# Design review: a minibinder against a DUF6876 protein

A tryptophan, the only one in the site, sat on a helix of the target, a DUF6876 domain-containing protein from Flavobacteriales. Around it, helices, strands and loops offered a mixture of aromatic, aliphatic and polar side chains. All structures and binding outcomes described here were computed, and none was measured.

Target sequence: MKNYMQSANDYYRHFIQPRDFIEFQSGFFLSEGIFRISGETQCQWLLQIICFQQKESGVQLVEFWKLKRKEGLEYQLQCKDSSGTVLFENTFISPDFLFNEITIWKIGSYLILPAEYNEFVKLIKNDTANHTFKSMDDIKTKLN

Starting binder, 83 residues: MSIEELLNAFSGYSGGDFEESKARFKENLKKLLKQRKYSDVDIQRIKNAAIGFGLDLSPSIVDEFRKAESDEEIEALVEKLFS

Predicted structure:
Amino acid sequence: MKNYMQSANDYYRHFIQPRDFIEFQSGFFLSEGIFRISGETQCQWLLQIICFQQKESGVQLVEFWKLKRKEGLEYQLQCKDSSGTVLFENTFISPDFLFNEITIWKIGSYLILPAEYNEFVKLIKNDTANHTFKSMDDIKTKLN
Amino acid sequence: MSIEELLNAFSGYSGGDFEESKARFKENLKKLLKQRKYSDVDIQRIKNAAIGFGLDLSPSIVDEFRKAESDEEIEALVEKLFS
């Protein structure tokens, strides 16, 4: 049984290797850590918002998403760009999410945990035509 | 139909695209609402899922679902939500 008063990022900190990505909703890709969390906390609705929510500033290569408990079952969801500008903000009732917070980074079409970032960058730099990753152009092109 | 089954309609694990997932969500929502066994907590889960598809499940729409007396009324309300 999980303690519901912790950060999901801290609890799942052992996911540092993004590994084989899992396609979500045609054209978006989840790291293993994101996939595991979504199944264990029933937060697929959150992933749907992250992937498809229109942002006021248009398409961003990197988006920093944070879901944070305000009170009880009420959560605030916020998306920021690399400058700290808020691109999206709303509140939600989530009876099923067990943690006080989770941060998810969207990089192009990929959703990862912050702890996976360093290894994610290595995978992109070492990618070839027959790997699961495409060039940096593919990451940028998906949103355009 | 359970709420869990409804939420699986938009899982990307099957490789379906956004519109296919939205159509599955629509049909599953009809089935769930016709059972008339959903809680207020289930309504919140449905609201969250609907937002993911760009749909606003307003309190007035929720009231209409709860007041509906026939399956045909429920189907019409769901069609209205997705229009």
């Amino acid at each position: 049984m999980k303690n519901y008063m912790q950060s999901a990022n801290d609890y799942y900190r052992h996911f540092i290797q993004p590994r084989d990505f899992i396609e979500f909703q045609s054209g978006f890709f989840l790291s293993e850590g994101i996939f595991r969390i979504s199944g264990e906390t029933q937060c697929q609705w959150l992933l749907q918002i992250i992937c498809f929510q229109q942002k006021e500033s248009g398409v961003q290569l990197v988006e920093f998403w944070k879901l944070k408990r305000k009170e009880g079952l009420e959560y605030q969801l916020q998306c920021k760009d690399s400058s700290g500008t808020v691109l999206f903000e709303n509140t939600f009732i989530s009876p099923d999410f067990l943690f006080n917070e989770i941060t998810i980074w969207k990089i192009g079409s990929y959703l990862i945990l912050p702890a996976e970032y360093n290894e994610f960058v290595k995978l992109i730099k070492n990618d070839t035509a027959n790997h699961t990753f495409k060039s940096m152009d593919d990451i940028k092109t998906k949103l355009n | 139909m359970s709420i869990e089954e409804l939420l699986n309609a938009f899982s990307g694990y099957s490789g379906g695209d956004f519109e296919e997932s939205k159509a599955r969500f629509k049909e599953n929502l009809k089935k769930l609402l016709k059972q008339r066994k959903y809680s207020d907590v289930d309504i919140q889960r449905i609201k969250n899922a609907a937002i993911g598809f760009g749909l606003d499940l307003s309190p007035s729409i929720v009231d209409e679902f709860r007041k509906a007396e026939s399956d045909e009324e429920i189907e019409a309300l769901v069609e209205k939500l997705f229009s």

Each candidate carried one substitution and was compared with the template, the best design up to that point.

## The binder's position 10 loop and third helix

Threonine in place of Phe10, in a binder loop, left the modelled interaction about the same. Neither this candidate nor the starting design could be placed reliably on the target, so there were no contacts to compare.

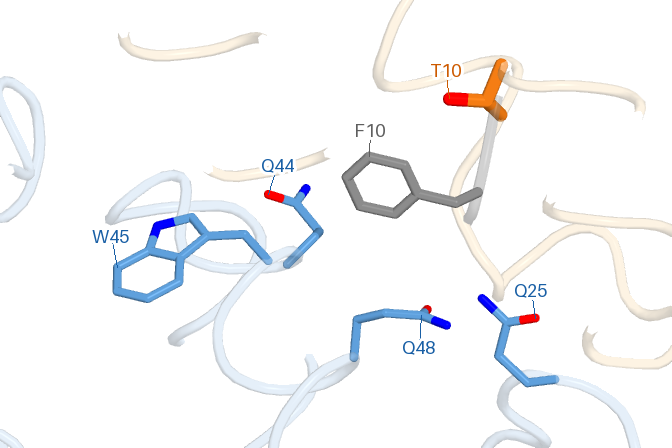
Threonine (orange) in place of Phe10 (gray), with target residues Gln25, Gln44, Trp45 and Gln48 in blue. The close-ups each come from a single predicted structure, whose polar contacts are dashed; the description keeps to bonds found in a majority of the models.

Leucine in place of Arg45, on the binder's third helix, weakened the modelled interaction. A positive charge gave way to a hydrocarbon, but with the binder's placement still uncertain, the cause was unclear.

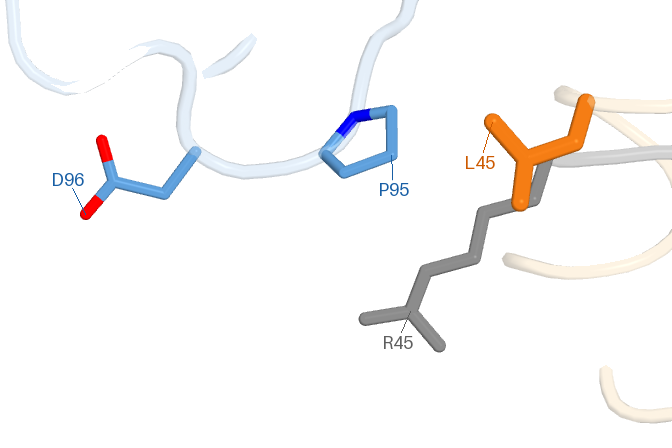
Leucine in place of Arg45, with target Pro95 and Asp96.

The modelled interaction also got weaker with threonine in place of Phe53, further along that helix. Threonine lacks the ring and suits helices poorly, though no dependable pose supported either explanation.

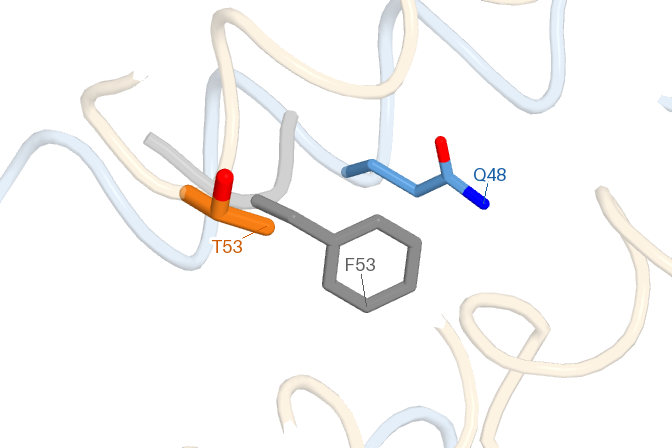
Threonine in place of Phe53, with target Gln48.

Next door, alanine in place of Gly52 made little difference to the predicted interaction. The added methyl group left the pose unresolved, and the starting design remained the template.

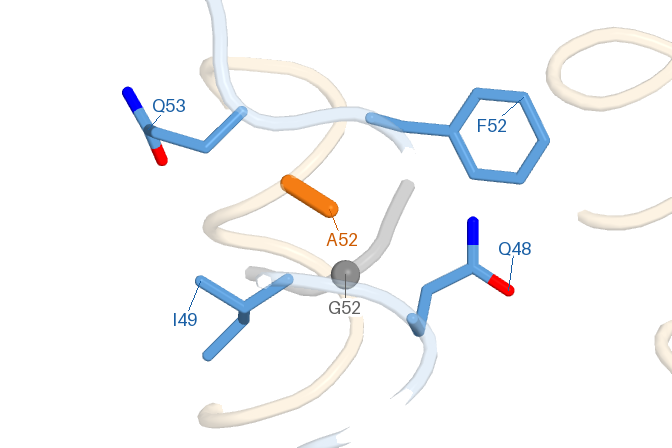
Alanine in place of Gly52, with target Gln48, Ile49, Phe52 and Gln53.

With tyrosine in place of Ile51, also on the third helix, the modelled interaction became far stronger. The binder now took a defined position, with the ring against target Ile49, Phe88 and Phe92 and a hydrogen bond to target Asn90. Tyrosine probably suited this patch between helix and strand because it offered both a broad nonpolar face and a polar tip. This candidate became the template.

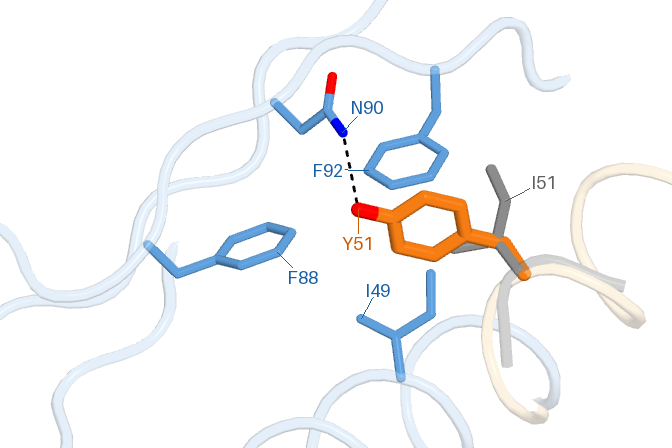
Tyrosine in place of Ile51, with target Ile49, Phe88, Asn90 and Phe92.

Glutamine in place of Phe53 made the modelled interaction far weaker. The phenylalanine had rested against target Gln48, which the new side chain only grazed. Together with the earlier threonine result, this suggested that a large nonpolar surface served better here than a polar group.

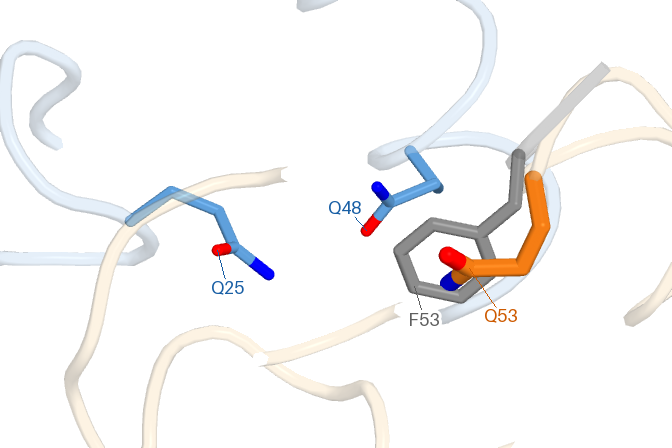
Glutamine in place of Phe53, with target Gln25 and Gln48.

Histidine in place of Tyr51 gave a weaker predicted interaction. The smaller ring still met target Ile49 and Phe92, but lost the contact with Phe88 and the hydrogen bond to Asn90. It was apparently too short to span the whole patch.

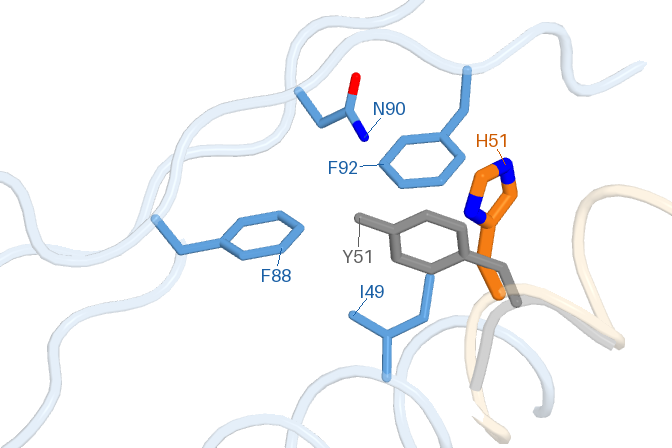
Histidine in place of Tyr51, with target Ile49, Phe88, Asn90 and Phe92.

## Where the third helix meets the following loop

Valine in place of Gly52 weakened the modelled interaction sharply. The glycine backbone had formed a hydrogen bond to target Gln48, whereas the valine candidate had no reliable pose. Having no side chain, glycine probably let the two helices approach more closely than a branched residue could.

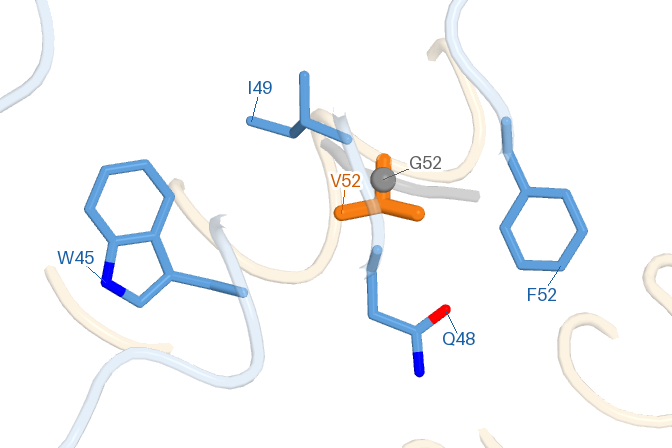
Valine in place of Gly52, with target Trp45, Gln48, Ile49 and Phe52.

Isoleucine in place of Gly54, in the loop just past the helix, left the modelled interaction much weaker. Glycine had brushed target Phe52, while isoleucine found no lasting partner.

Contacts shifted elsewhere too. Binder Ser21 gained a hydrogen bond to target Gln25, and binder Arg45 and Asn48 settled against target Pro95 and Phe92, respectively. However, binder Phe18 left target Lys55, and binder Gln44 lost its hydrogen bond to the backbone of target Ile93. The loop may have needed a backbone shape that glycine adopts easily, and the new contacts did not compensate.

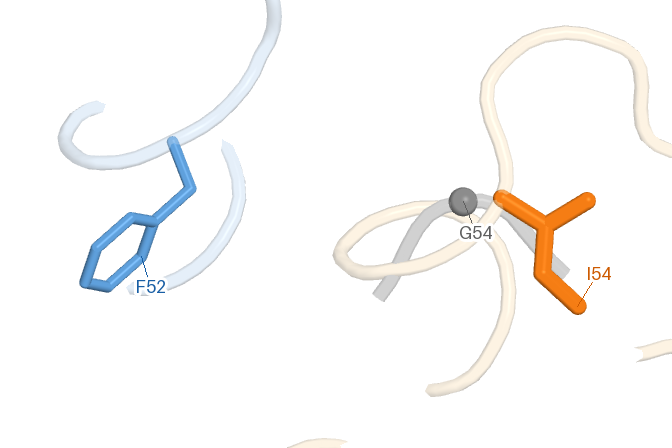
Isoleucine in place of Gly54, with target Phe52.

The predicted interaction was far weaker with leucine in place of Gly52. The defined pose disappeared, and with it the backbone hydrogen bond to target Gln48. Because leucine, unlike valine, is comfortable in helices, crowding seemed the likelier problem for both.

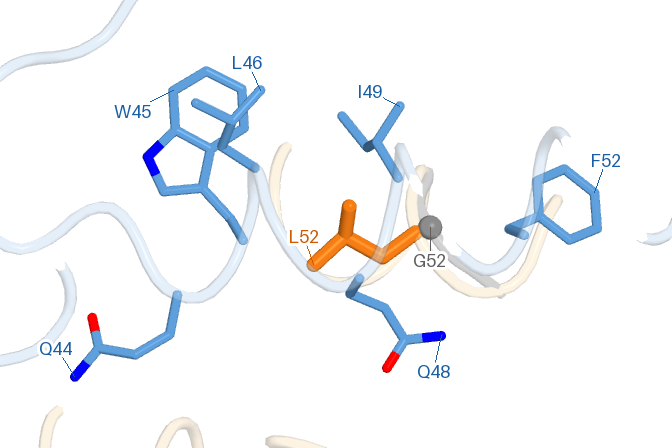
Leucine in place of Gly52, laid onto the template's pose, with target residues including Trp45, Gln48, Ile49 and Phe52.

## Binder positions around the target's tryptophan-bearing helix

Tyrosine in place of Phe10 left the modelled interaction essentially unchanged. Phenylalanine had only skimmed target Phe24, Gln25 and Gln48, and tyrosine held no steady contact. Binder Phe18 also lost target Lys55, and binder Gly52 lost its hydrogen bond to target Gln48, which suggested that neither contact was decisive alone. The template kept Phe10.

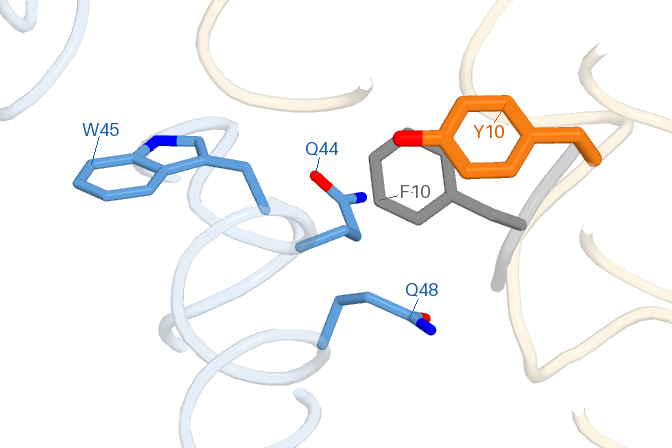
Tyrosine in place of Phe10, with target Gln44, Trp45 and Gln48.

Threonine in place of Gly52 produced a much weaker modelled interaction. Where glycine had bonded to target Gln48, the binder again could not be placed with confidence. A polar side chain thus fared like valine and leucine, pointing to size as the obstacle. Alanine had been tried only before the binder had a defined pose, so its neutral result said little about the room available.

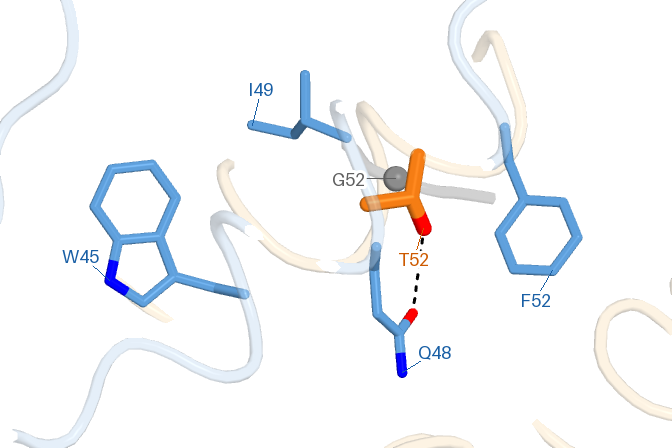
Threonine in place of Gly52, with target Trp45, Gln48, Ile49 and Phe52.

With leucine in place of Tyr51, the modelled interaction got far weaker. Like histidine, leucine kept target Ile49 and Phe92 while giving up Phe88 and Asn90. Binder Gln44 also lost its hydrogen bond to the backbone of target Ile93. Both aliphatic residues tried here, leucine and isoleucine, fell further behind tyrosine than histidine did, so a flat ring with some polarity appeared to matter as well as reach.

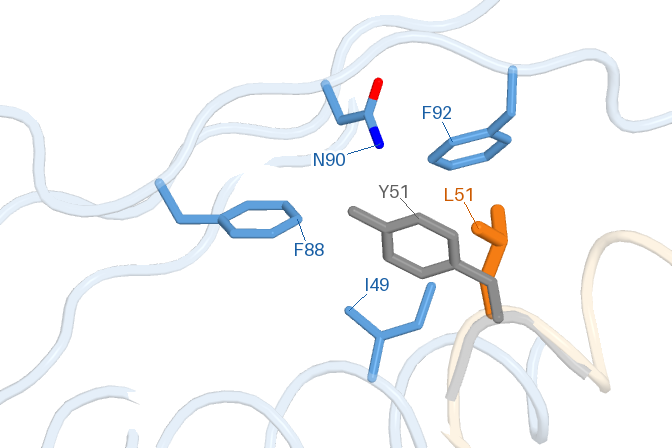
Leucine in place of Tyr51, with target Ile49, Phe88, Asn90 and Phe92.

The predicted interaction held steady with lysine in place of Phe10. The faint contacts with target Phe24, Gln25 and Gln48 vanished, and the charged side chain made no stable ones. This loop position seemed to contribute little in that template, which was retained.

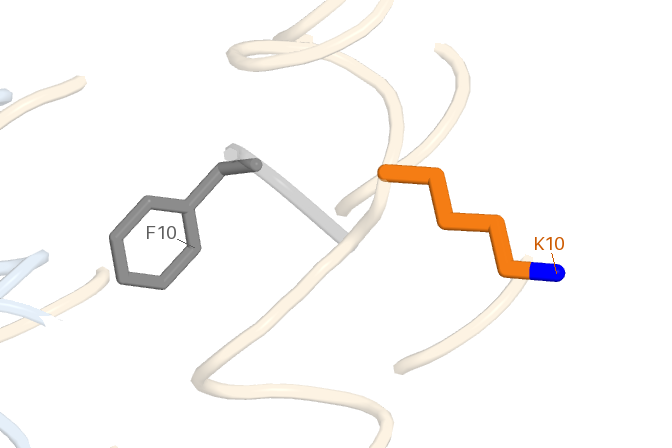
Lysine in place of Phe10, with the old binder laid onto the new pose and no target residue near enough to draw.

Methionine in place of Ala49, on the third helix, strengthened the modelled interaction. Alanine had scarcely reached target Trp45, whereas methionine lay against that tryptophan and against target Gln44 and Gln48. Its long, flexible side chain probably filled space that a methyl group had left open. It was carried forward with Tyr51 in the new template.

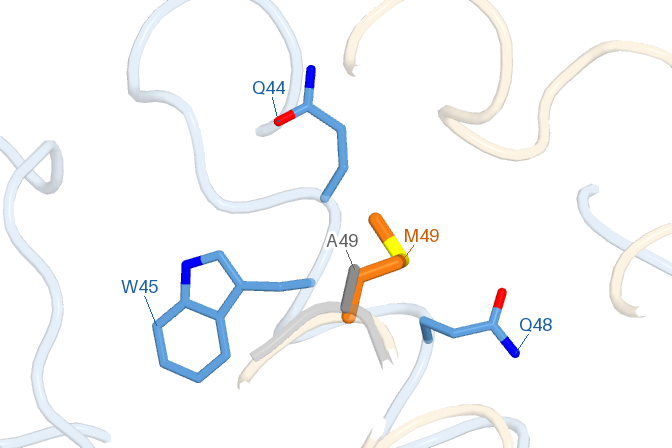
Methionine in place of Ala49, with target Gln44, Trp45 and Gln48.

## The flanks of the interface

Glutamate in place of the binder's Gln44, earlier on the third helix, had no clear effect on the modelled interaction and was not kept. Both side chains leaned on target Ile93, so their shared shape may have mattered more than their charge.

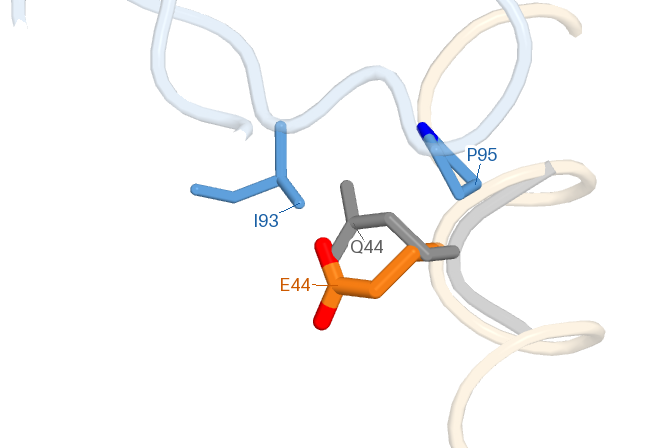
Glutamate in place of binder Gln44, with target Ile93 and Pro95.

On the binder's second helix, isoleucine in place of Phe18 made the modelled interaction weaker. The ring had covered target Phe52 and Lys55, but isoleucine reached only Phe52, and binder Met49 lost contact with target Gln48. The Lys55 contact had been lost earlier without penalty, so the cost may have come from the combined losses or from a poorer fit against Phe52.

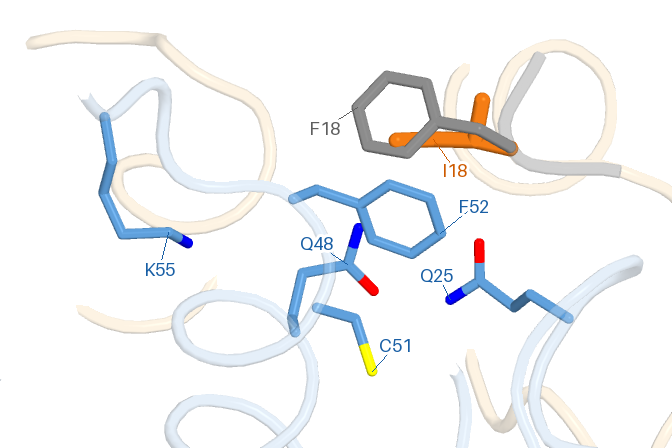
Isoleucine in place of Phe18, with target residues including Gln48, Phe52 and Lys55.

Asparagine in place of Asp17, in the loop before that helix, left the predicted interaction much as it was. Either residue made only glancing contact with target Gln25 and Ser26, and the negative charge appeared dispensable. The template stayed the same.

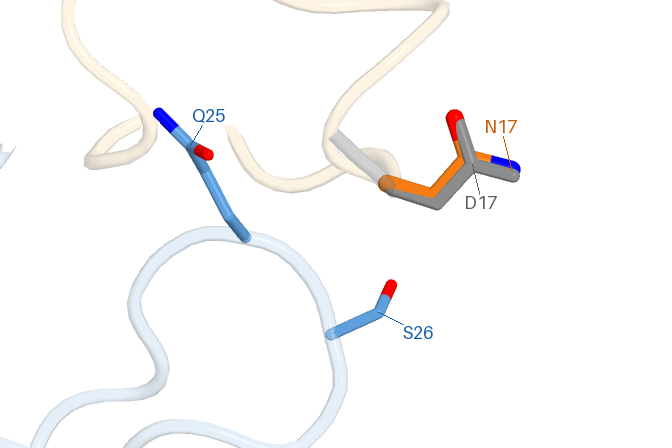
Asparagine in place of Asp17, with target Gln25 and Ser26.

Proline in place of Ala9, another binder loop residue, made the modelled interaction stronger. Alanine had no consistent partner, while the proline ring nestled against target Phe24 and Gln44. Proline also restricts the backbone, so it may have steadied the loop as well as adding contact surface. The substitution was kept.

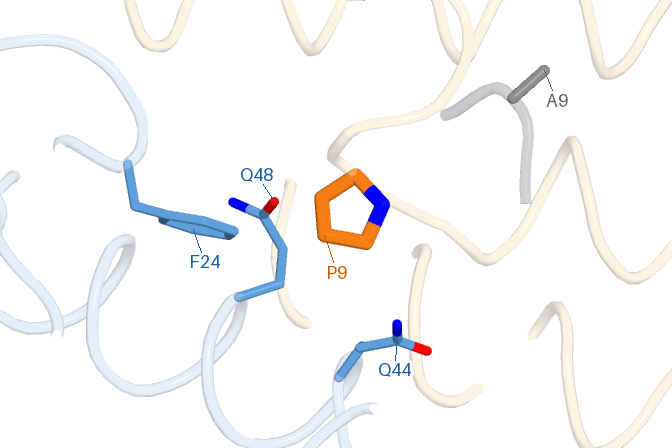
Proline in place of Ala9, with the old binder laid onto the new pose and target Phe24, Gln44 and Gln48 drawn.

## The whole interface

The best design combined Pro9, Met49 and Tyr51. Its modelled interaction was far stronger than that of the starting design, and its interface was predicted with confidence.

Final sequence: MSIEELLNPFSGYSGGDFEESKARFKENLKKLLKQRKYSDVDIQRIKNMAYGFGLDLSPSIVDEFRKAESDEEIEALVEKLFS

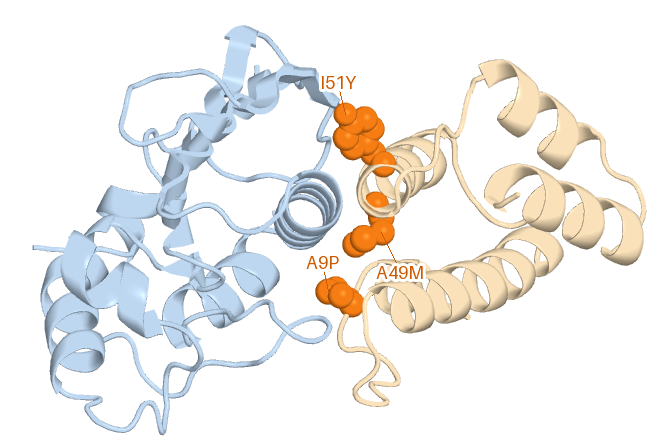
The final complex, with the target pale blue, the binder pale orange and the side chains that differ from the start as orange spheres.

Above all, the predictions favored a closely fitted third helix on the binder. Position 51 did best with tyrosine, whose ring covered target Ile49, Phe88 and Phe92 while it hydrogen-bonded to Asn90. Position 49 benefited from a long, flexible nonpolar side chain against target Trp45 and Gln48. Glycine at 52 and phenylalanine at 53 were preferred beside target Gln48, followed by glycine at 54.

On the flanks, the predictions favored an aromatic ring at binder position 18, against target Phe52 and Lys55, and proline at 9. Binder Phe10 had tolerated replacement, but in the final design it lay against target Phe24, Leu30 and Phe35, so that tolerance may not have carried over. Binder Arg45, preferred to leucine in the starting design, ended in a salt bridge with target Asp96. Binder Glu19 paired with target Lys55, and binder Gln44 and Asn48 hydrogen-bonded to the backbone of target Ile93, although no candidate isolated the value of these bonds.

The predictions disfavored bulky side chains at binder positions 52 and 54, shorter or aliphatic residues at 51, polar replacements for Phe53, and the loss of the ring at 18.